Q: The target is a bacterial secretion system C-terminal sorting domain-containing protein, possibly just one domain of it.

Target sequence: MIVNVAGDHELPAQFTLGQNYPNPFNPSTAIEYSVPQRTSVEIKVFDVLGREVATLLNEEKSAGVFTVRWDASGMASGVYFYQLQAGSFVDVKKLILLK

Starting nanobody, numbered sequentially: QVQLVESGGGLVQTGDSLRLSCAASGRTDNIFFEGWFRQAPGKERELVAAIYWLDGDPYYADFAKGRFTISRDNAKNMLYLRMSSLKPEDTAVYYCAAFAVGRRGKKWKFNAYWGQGTQVTVSS

Computed backbone of the complex, before any changes:
């Protein structure tokens, strides 16, 4: 039996992209994600018109569970999308900025 | 890779209802967002209503809540916007949009696709 517990040398079984918290947010939010093996990870933010407005992460990560923060103080209120890309894995979620 | 064609616009009177349609064709299997936007003369394009495929409920702009309904016919690959209680300030070109994530070589690419728009004019 293998016990799989984050932060106790447990490795995630798969890539995940978490929902940002808080959401709605002002002006900062946190995004949790997990990486099952050493991989180059990219997290980008797009506006409601589909235009790229930020890169939150673009680096190699070891296996683990991580958090990245977005400070959107220079951005207009509205709906945004964030995309995680890591190898063959991709996921997209939305977040709501309310100033 | 995705083509969007809007229809159903026209000239109507204040208080009328109108249904806009958007036909999607091409590679539609990786779409995660579909929505209606509008742009009045001299204004920025703005979101009206949307369906985010990974969420449950539709999203509506404040001006659309209670008056507009977005819906989808998955079998026909059609997105609809039913607009009721129309006002002159609803006069705009209405655009259908779809956002997709697809693989190009070694990278995933976020793509925004837009229709050419359909004019809605609401007279007093």
């Amino acid at each position: 039996m293998i016990v799989n517990v984050a932060g106790d040398h447990e490795l995630p079984a798969q890539f995940t992209l978490g929902q940002n918290y808080p959401n709605p947010f002002n002006p900062s939010t946190a995004i949790e994600y997990s990486v099952p093996q050493r991989t180059s990870v990219e997290i980008k933010v797009f506006d409601v018109l589909g235009r790229e407005v930020a890169t939150l992460l673009n680096e190699e990560k070891s296996a683990g569970v991580f958090t990245v923060r977005w400070d959107a103080s220079g951005m207009a209120s509205g709906v945004y999308f964030y995309q995680l890309q890591a190898g063959s894995f991709v996921d997209v979620k939305k977040l709501i900025l309310l100033k | 890779q995705v083509q969007l064609v809007e229809s159903g616009g026209g000239l109507v009177q204040t208080g009328d209802s109108l249904r806009l349609s958007c036909a999607a064709s091409g590679r539609t299997d990786n779409i995660f967002f579909e929505g209606w936007f509008r742009q009045a003369p001299g204004k920025e394009r703005e979101l009206v209503a949307a369906i985010y495929w990974l969420d449950g409920d539709p999203y509506y702009a404040d001006f659309a809540k209670g008056r507009f309904t977005i819906s989808r016919d998955n079998a026909k690959n059609m997105l609809y916007l039913r607009m009721s209680s129309l006002k002159p300030e609803d006069t705009a070109v209405y655009y259908c949009a779809a956002f997709a994530v697809g693989r190009r070589g070694k990278k995933w690419k976020f793509n925004a696709y837009w229709g050419q728009g359909t004019q809605v004019t609401v007279s007093s």

A: All structures and binding effects here are computed, not measured.

Q: Does the F110→M variant lose affinity for the target?

A: Yes, predicted affinity is lost. In the starting design, F110 in the binder's CDR3 rests against the target's F46, G50 and F81. With methionine, the model cannot settle on a reliable complex, which suggests that this design depends on the ring to cover that hydrophobic patch. The starting design remains the template.

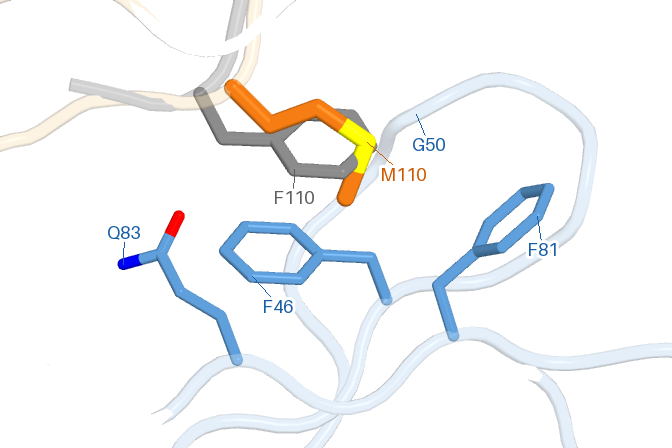
F110→M near the target's F46, G50, F81 and Q83, with the old side chain gray, the new one orange and target residues blue. Dashes in these pictures mark polar contacts in a single prediction; the description keeps to bonds found in a majority of the models.

Q: Before I order F99→L/K106→G, does it hurt binding?

A: No, it is predicted to help. Both positions are in CDR3. F99 lies against the target's V48, L49, G50 and F81, while the smaller leucine keeps only V48 and F81. K106 only grazes the target's Q85, and glycine makes no lasting contact. The binder's R103 gains contact with the target's S88, while its L47 and Y52 let go of the target's V48 and K93, respectively. The loop may settle more comfortably, but neither edit can be credited alone. Both enter the template.

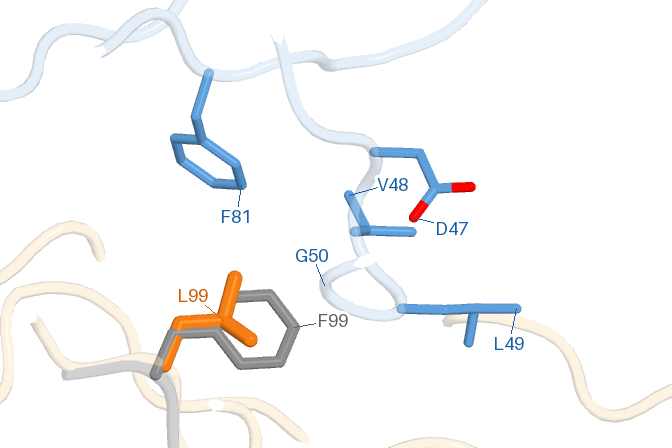
F99→L beside the target's D47, V48, L49, G50 and F81.

Q: Does L54→W/W108→L improve complementarity at the interface?

A: No, predicted binding worsens sharply, and no dependable placement emerges. L54 in CDR2 only brushes the target's V92. W108 in CDR3 spreads across the target's Q85, S88, F89 and V90, with hydrogen bonds involving backbone atoms at Q85 and S88. Leucine probably cannot cover that much surface, though the bulk added at 54 could also contribute. Neither edit is kept.

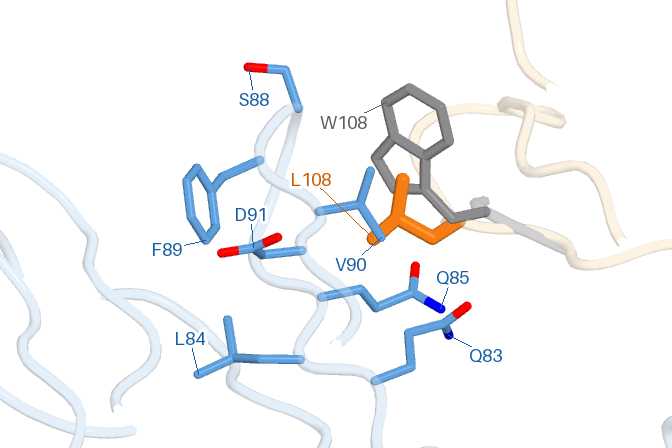
W108→L laid onto the template's pose, near the target's Q83, Q85, S88, F89 and V90.

Q: Does W108→Q/F110→L cost affinity?

A: Yes, the model expects a loss. Glutamine at 108 keeps the backbone hydrogen bond to the target's Q85 and the contact with V90, but gives up S88 and F89. Leucine at 110 holds the target's F46 and adds a backbone hydrogen bond to Q83, while leaving G50 and F81. The binder's F33 and L47 pick up the target's V48, apparently too little to offset removing both aromatics. The template stands.

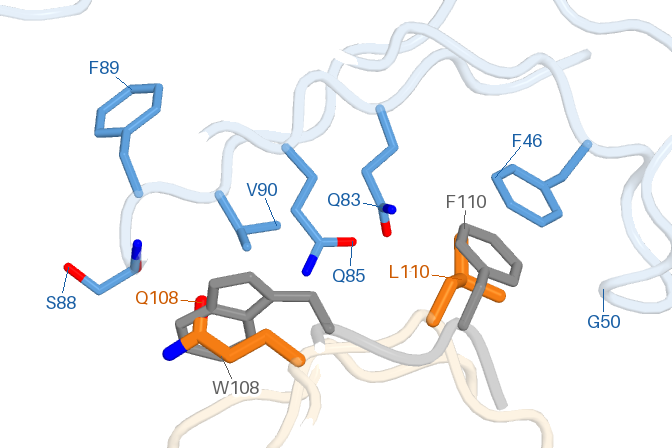
W108→Q/F110→L with the target's F46, G50, Q83, Q85, S88, F89 and V90.

Q: Would ordering F33→I/W108→E mean weaker binding?

A: Yes, predicted binding suffers badly, and the binder's position becomes uncertain. In the template, F33 in CDR1 meets the target's F81. Isoleucine shortens that reach, while glutamate puts a charge where W108 covers the target's F89 and V90. Either could be responsible, and both are dropped.

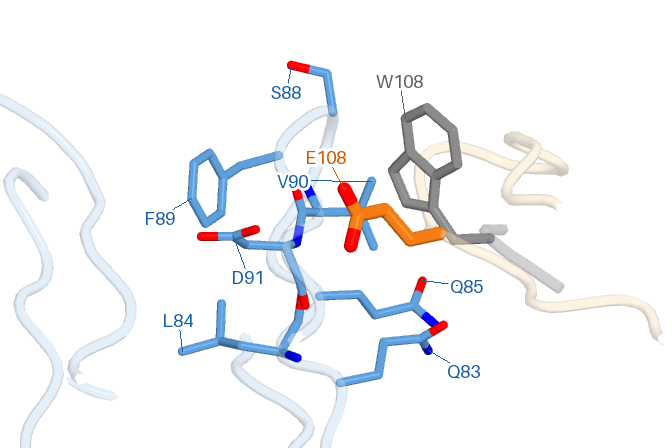
W108→E overlaid on the template's pose, with the target's Q83, Q85, S88, F89 and V90.

Q: Does F110→H make a better fit with the target?

A: No, computed binding is far worse, with no trustworthy arrangement of the complex. Histidine retains a ring, but its polar nitrogens probably suit the target's F46, G50 and F81 poorly. A ring alone is evidently not enough here, and F110 stays.

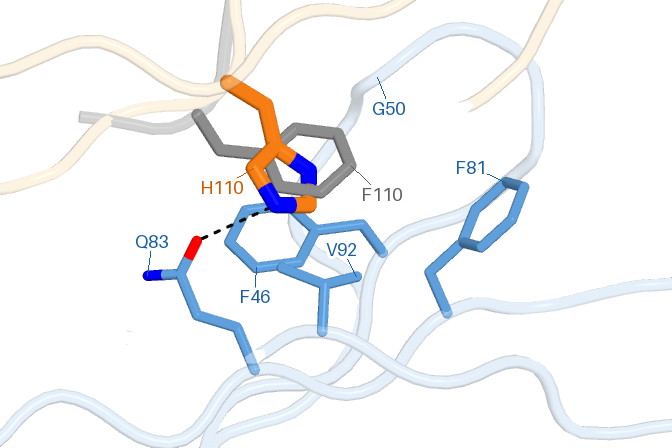
F110→H next to the target's F46, G50, F81, Q83 and V92.

Q: Does the F32→H/L99→T variant lose affinity?

A: Yes, the predicted loss is large, and the model finds no convincing way to seat the binder. F32 in CDR1 contacts the target's F81 and V92, and L99 contacts its V48 and F81. Both replacements bring polar groups to this oily surface, a plausible cost that cannot be divided between them. The template is unchanged.

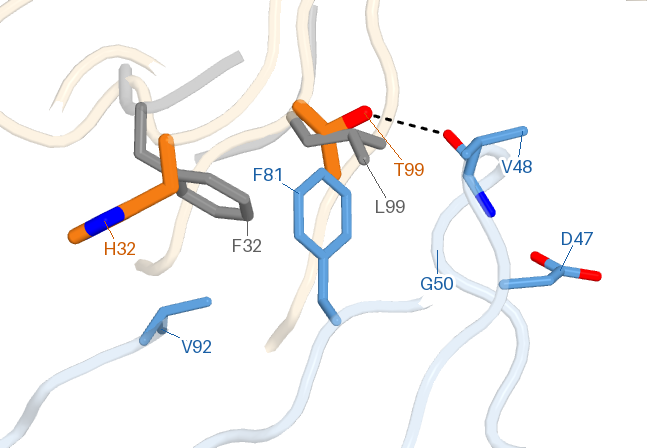
F32→H/L99→T among the target's D47, V48, G50, F81 and V92.

Q: If I order F110→M on the current template, does binding suffer?

A: No, this time it is predicted to help. Methionine keeps only the target's F46, releasing G50 and F81, but the binder's L99 now reaches G50 and its F33 reaches V48. The only difference from the first trial is the F99→L/K106→G background, so an edit's value depends on the rest of the loop. Perhaps flexible methionine lets the altered loop settle closer. M110 joins the template.

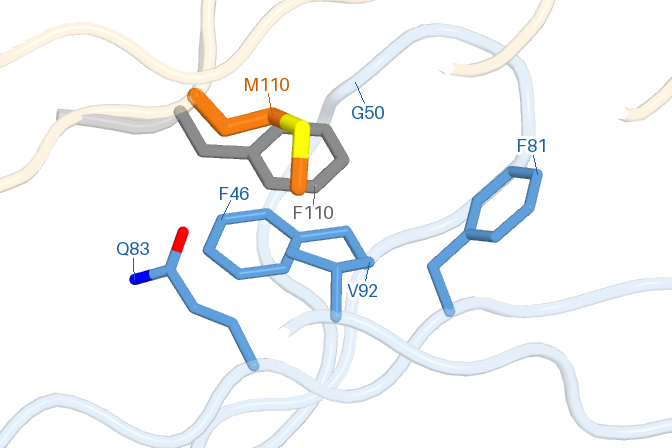
F110→M alongside the target's F46, G50, F81, Q83 and V92.

Q: Does F32→Y/Y59→R improve complementarity?

A: No, modelled binding falls steeply. Tyrosine at 32 keeps the target's V92 but loses F81, possibly because its hydroxyl is awkward to accommodate. In CDR2, Y59 leans on the target's V79, which arginine hardly reaches. The binder's L54 gains the target's K94, while its W108 loses S88. Both edited sites give up hydrophobic contact, and neither edit is retained.

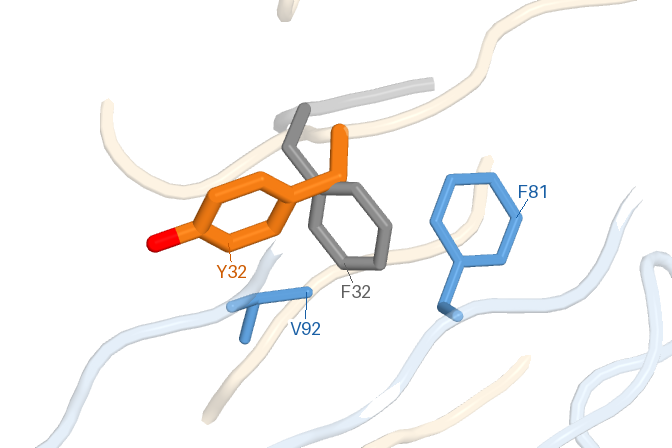
F32→Y beside the target's F81 and V92.

Q: Is affinity lost with F32→L/A112→G?

A: Yes, a great deal in the prediction, which yields no reliable binding geometry. Leucine is hydrophobic but lacks the flat face that F32 offers the target's F81 and V92. A112 in CDR3 only skims the target's L49, yet glycine could loosen the loop, so the cause is unresolved. The template stays.

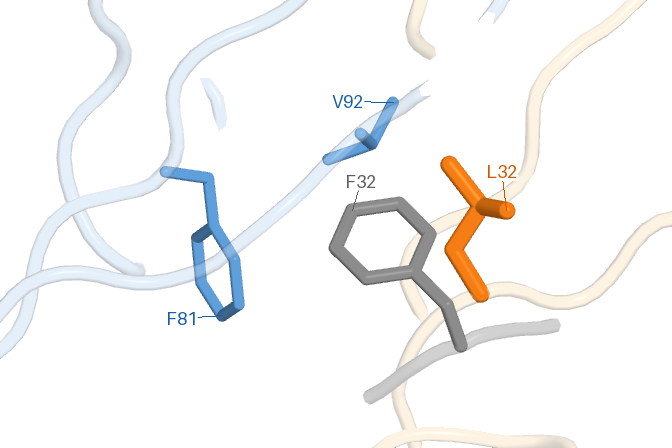
F32→L near the target's F81 and V92.

Q: Before F32→V/V101→W goes on the order sheet, does it hurt binding?

A: Yes, predicted binding suffers heavily. Valine at 32 still touches the target's F81 and V92, and tryptophan at 101 in CDR3 extends from the target's V90 to D91 and V92. However, the binder's R103 and W108 both lose the target's S88. The larger side chain may displace the loop, or valine may fill its site poorly. Touching more residues does not guarantee a better fit, and both edits are discarded.

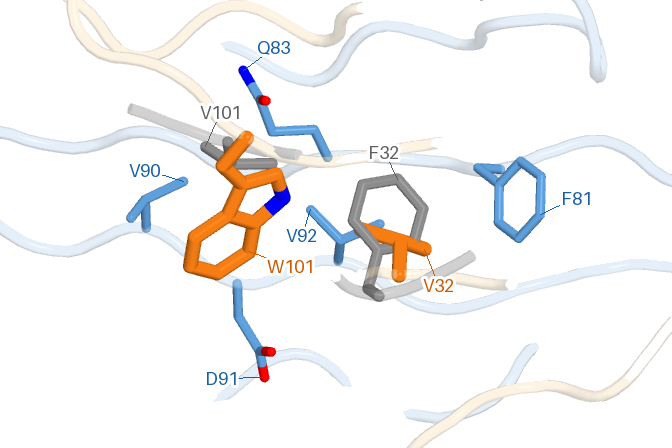
F32→V/V101→W with the target's F81, Q83, V90, D91 and V92.

Q: Does V101→N improve the fit?

A: No, predicted binding worsens. The binder's V101 sits against the target's V90, whereas asparagine leaves it and only brushes Q83 and V92. As this edit comes alone, it supports the value of a nonpolar contact at that spot. V101 stays.

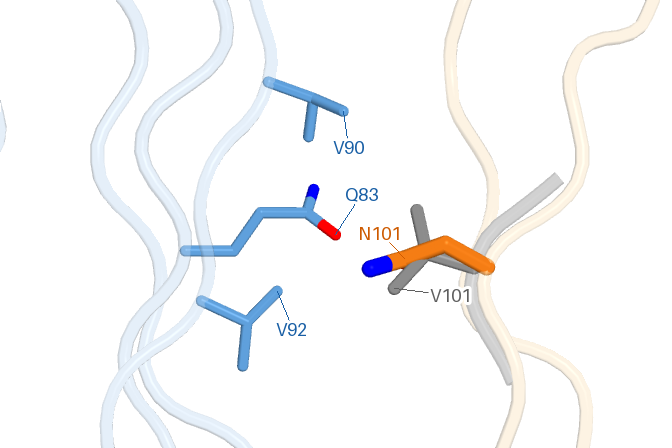
V101→N near the target's Q83, V90 and V92.

Q: Does the K107→R/K109→I variant lose affinity?

A: No, it gains predicted affinity. At 107 in CDR3, arginine preserves lysine's salt bridge to the target's E42 and likewise sits near the positive K44. Neither lysine nor isoleucine at 109 makes lasting contact with the target. The contacts do not explain the gain or show which edit supplies it. Both are carried into the template.

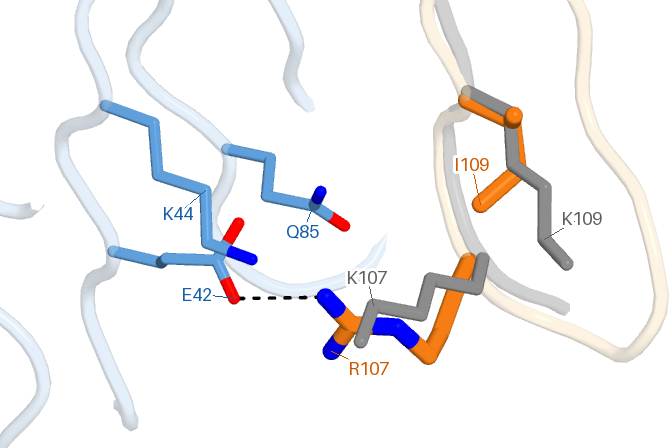
K107→R/K109→I with the target's E42, K44 and Q85.

Q: Would I31→V/F33→L hurt binding if I ordered it?

A: Yes, severely, according to the model. Position 31 in CDR1 has no stable contact either way. F33 spans the target's V48 and F81, but leucine keeps only F81, and the binder's L99 also loses V48 and G50. The binder's Y52 gains a hydrogen bond to the target's V92 backbone, and W108 trades its bond to S88 for one to G87. Thinner hydrophobic packing is a likely cause, although an indirect effect from 31 is possible. Neither edit is kept.

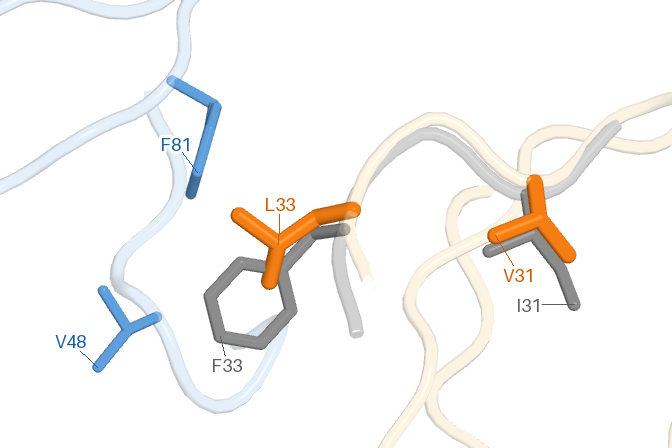
I31→V/F33→L near the target's V48 and F81.

Q: Does Y52→D/V101→N improve complementarity?

A: No, predicted binding is much worse. Y52 in CDR2 lies across the target's V79, F81 and K94. Aspartate forms a salt bridge with K94 but abandons the other two. N101 exchanges the target's V90 for a hydrogen bond to Q83, and the binder's W108 loses F89. V101→N was already unfavorable on an earlier template, so aspartate may not bear all the blame. The new polar links seem not to repay the lost packing, and the template holds.

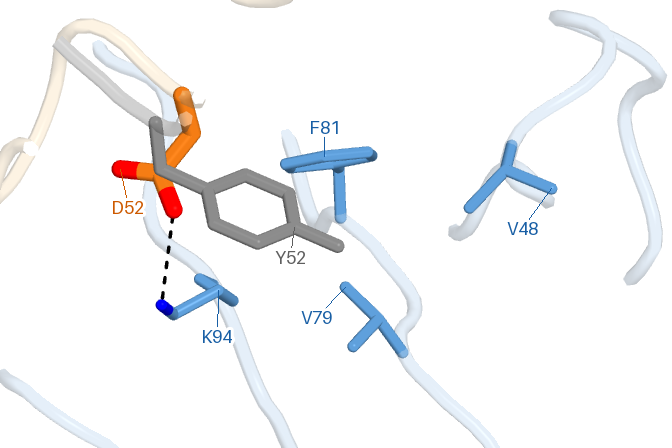
Y52→D beside the target's V48, V79, F81 and K94.

Q: Does L54→Y lose affinity?

A: No, predicted affinity is about the same. The binder's L54 only grazes the target's V92, K93 and K94, and tyrosine makes no lasting contact, while the binder's Y52 gains a hydrogen bond to the V92 backbone. This looks like a tolerant position at the rim. With no clear gain, L54 stays.

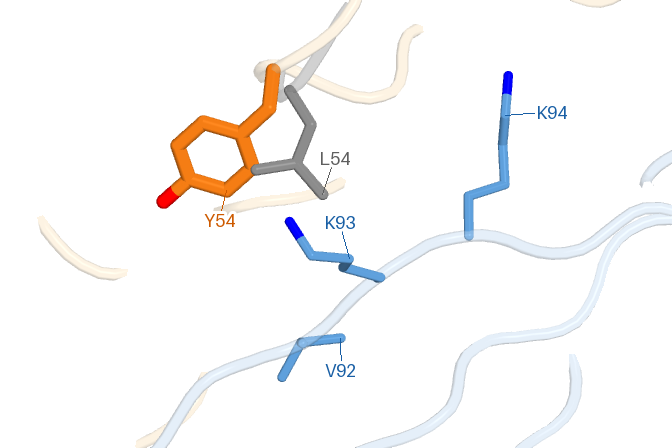
L54→Y next to the target's V92, K93 and K94.

Q: Which design comes out best overall?

A: The one carrying F99→L/K106→G/K107→R/K109→I/F110→M. Its predicted binding is far better than that of the start, and its interface is modelled with confidence.

Final sequence: QVQLVESGGGLVQTGDSLRLSCAASGRTDNIFFEGWFRQAPGKERELVAAIYWLDGDPYYADFAKGRFTISRDNAKNMLYLRMSSLKPEDTAVYYCAALAVGRRGGRWIMNAYWGQGTQVTVSS

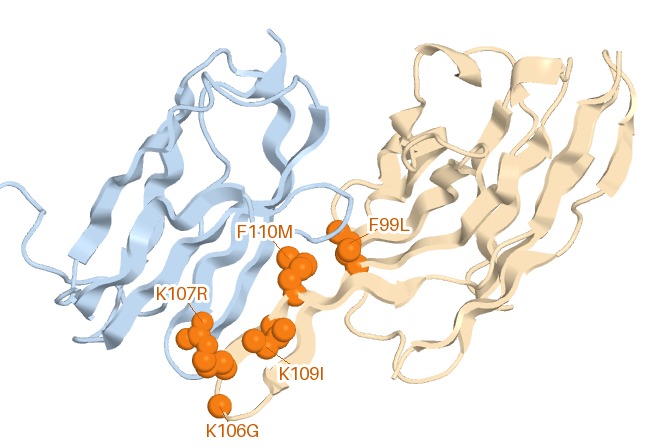
The whole final complex, with the target pale blue, the binder pale orange and the side chains that differ from the start as orange spheres.

Q: What does this target want from a binder?

A: The predictions favor hydrophobic cover for the target's F81 and the nearby F46, V48, L49, V79, V90 and V92. On the binder, that means aromatics at F32, F33 and Y52 around F81, with framework F37 and W114 against the loop bearing V48 and L49. They also favor the broad W108 across the target's Q85, S88, F89 and V90, and a small nonpolar V101. Support for the aromatics comes from paired edits, so their individual importance is less certain.

Leucine suits binder position 99, and methionine suits 110, though only in the F99→L/K106→G background. At the edges, the favored design pairs its R107 with the target's E42 and its D55 with K94, while its R103 hydrogen-bonds to the G87 backbone.

The predictions argue against polar side chains at 101 or 110, against shrinking the aromatics at 32, 33, 52 and 108, and against trading hydrophobic packing for a new hydrogen bond or salt bridge.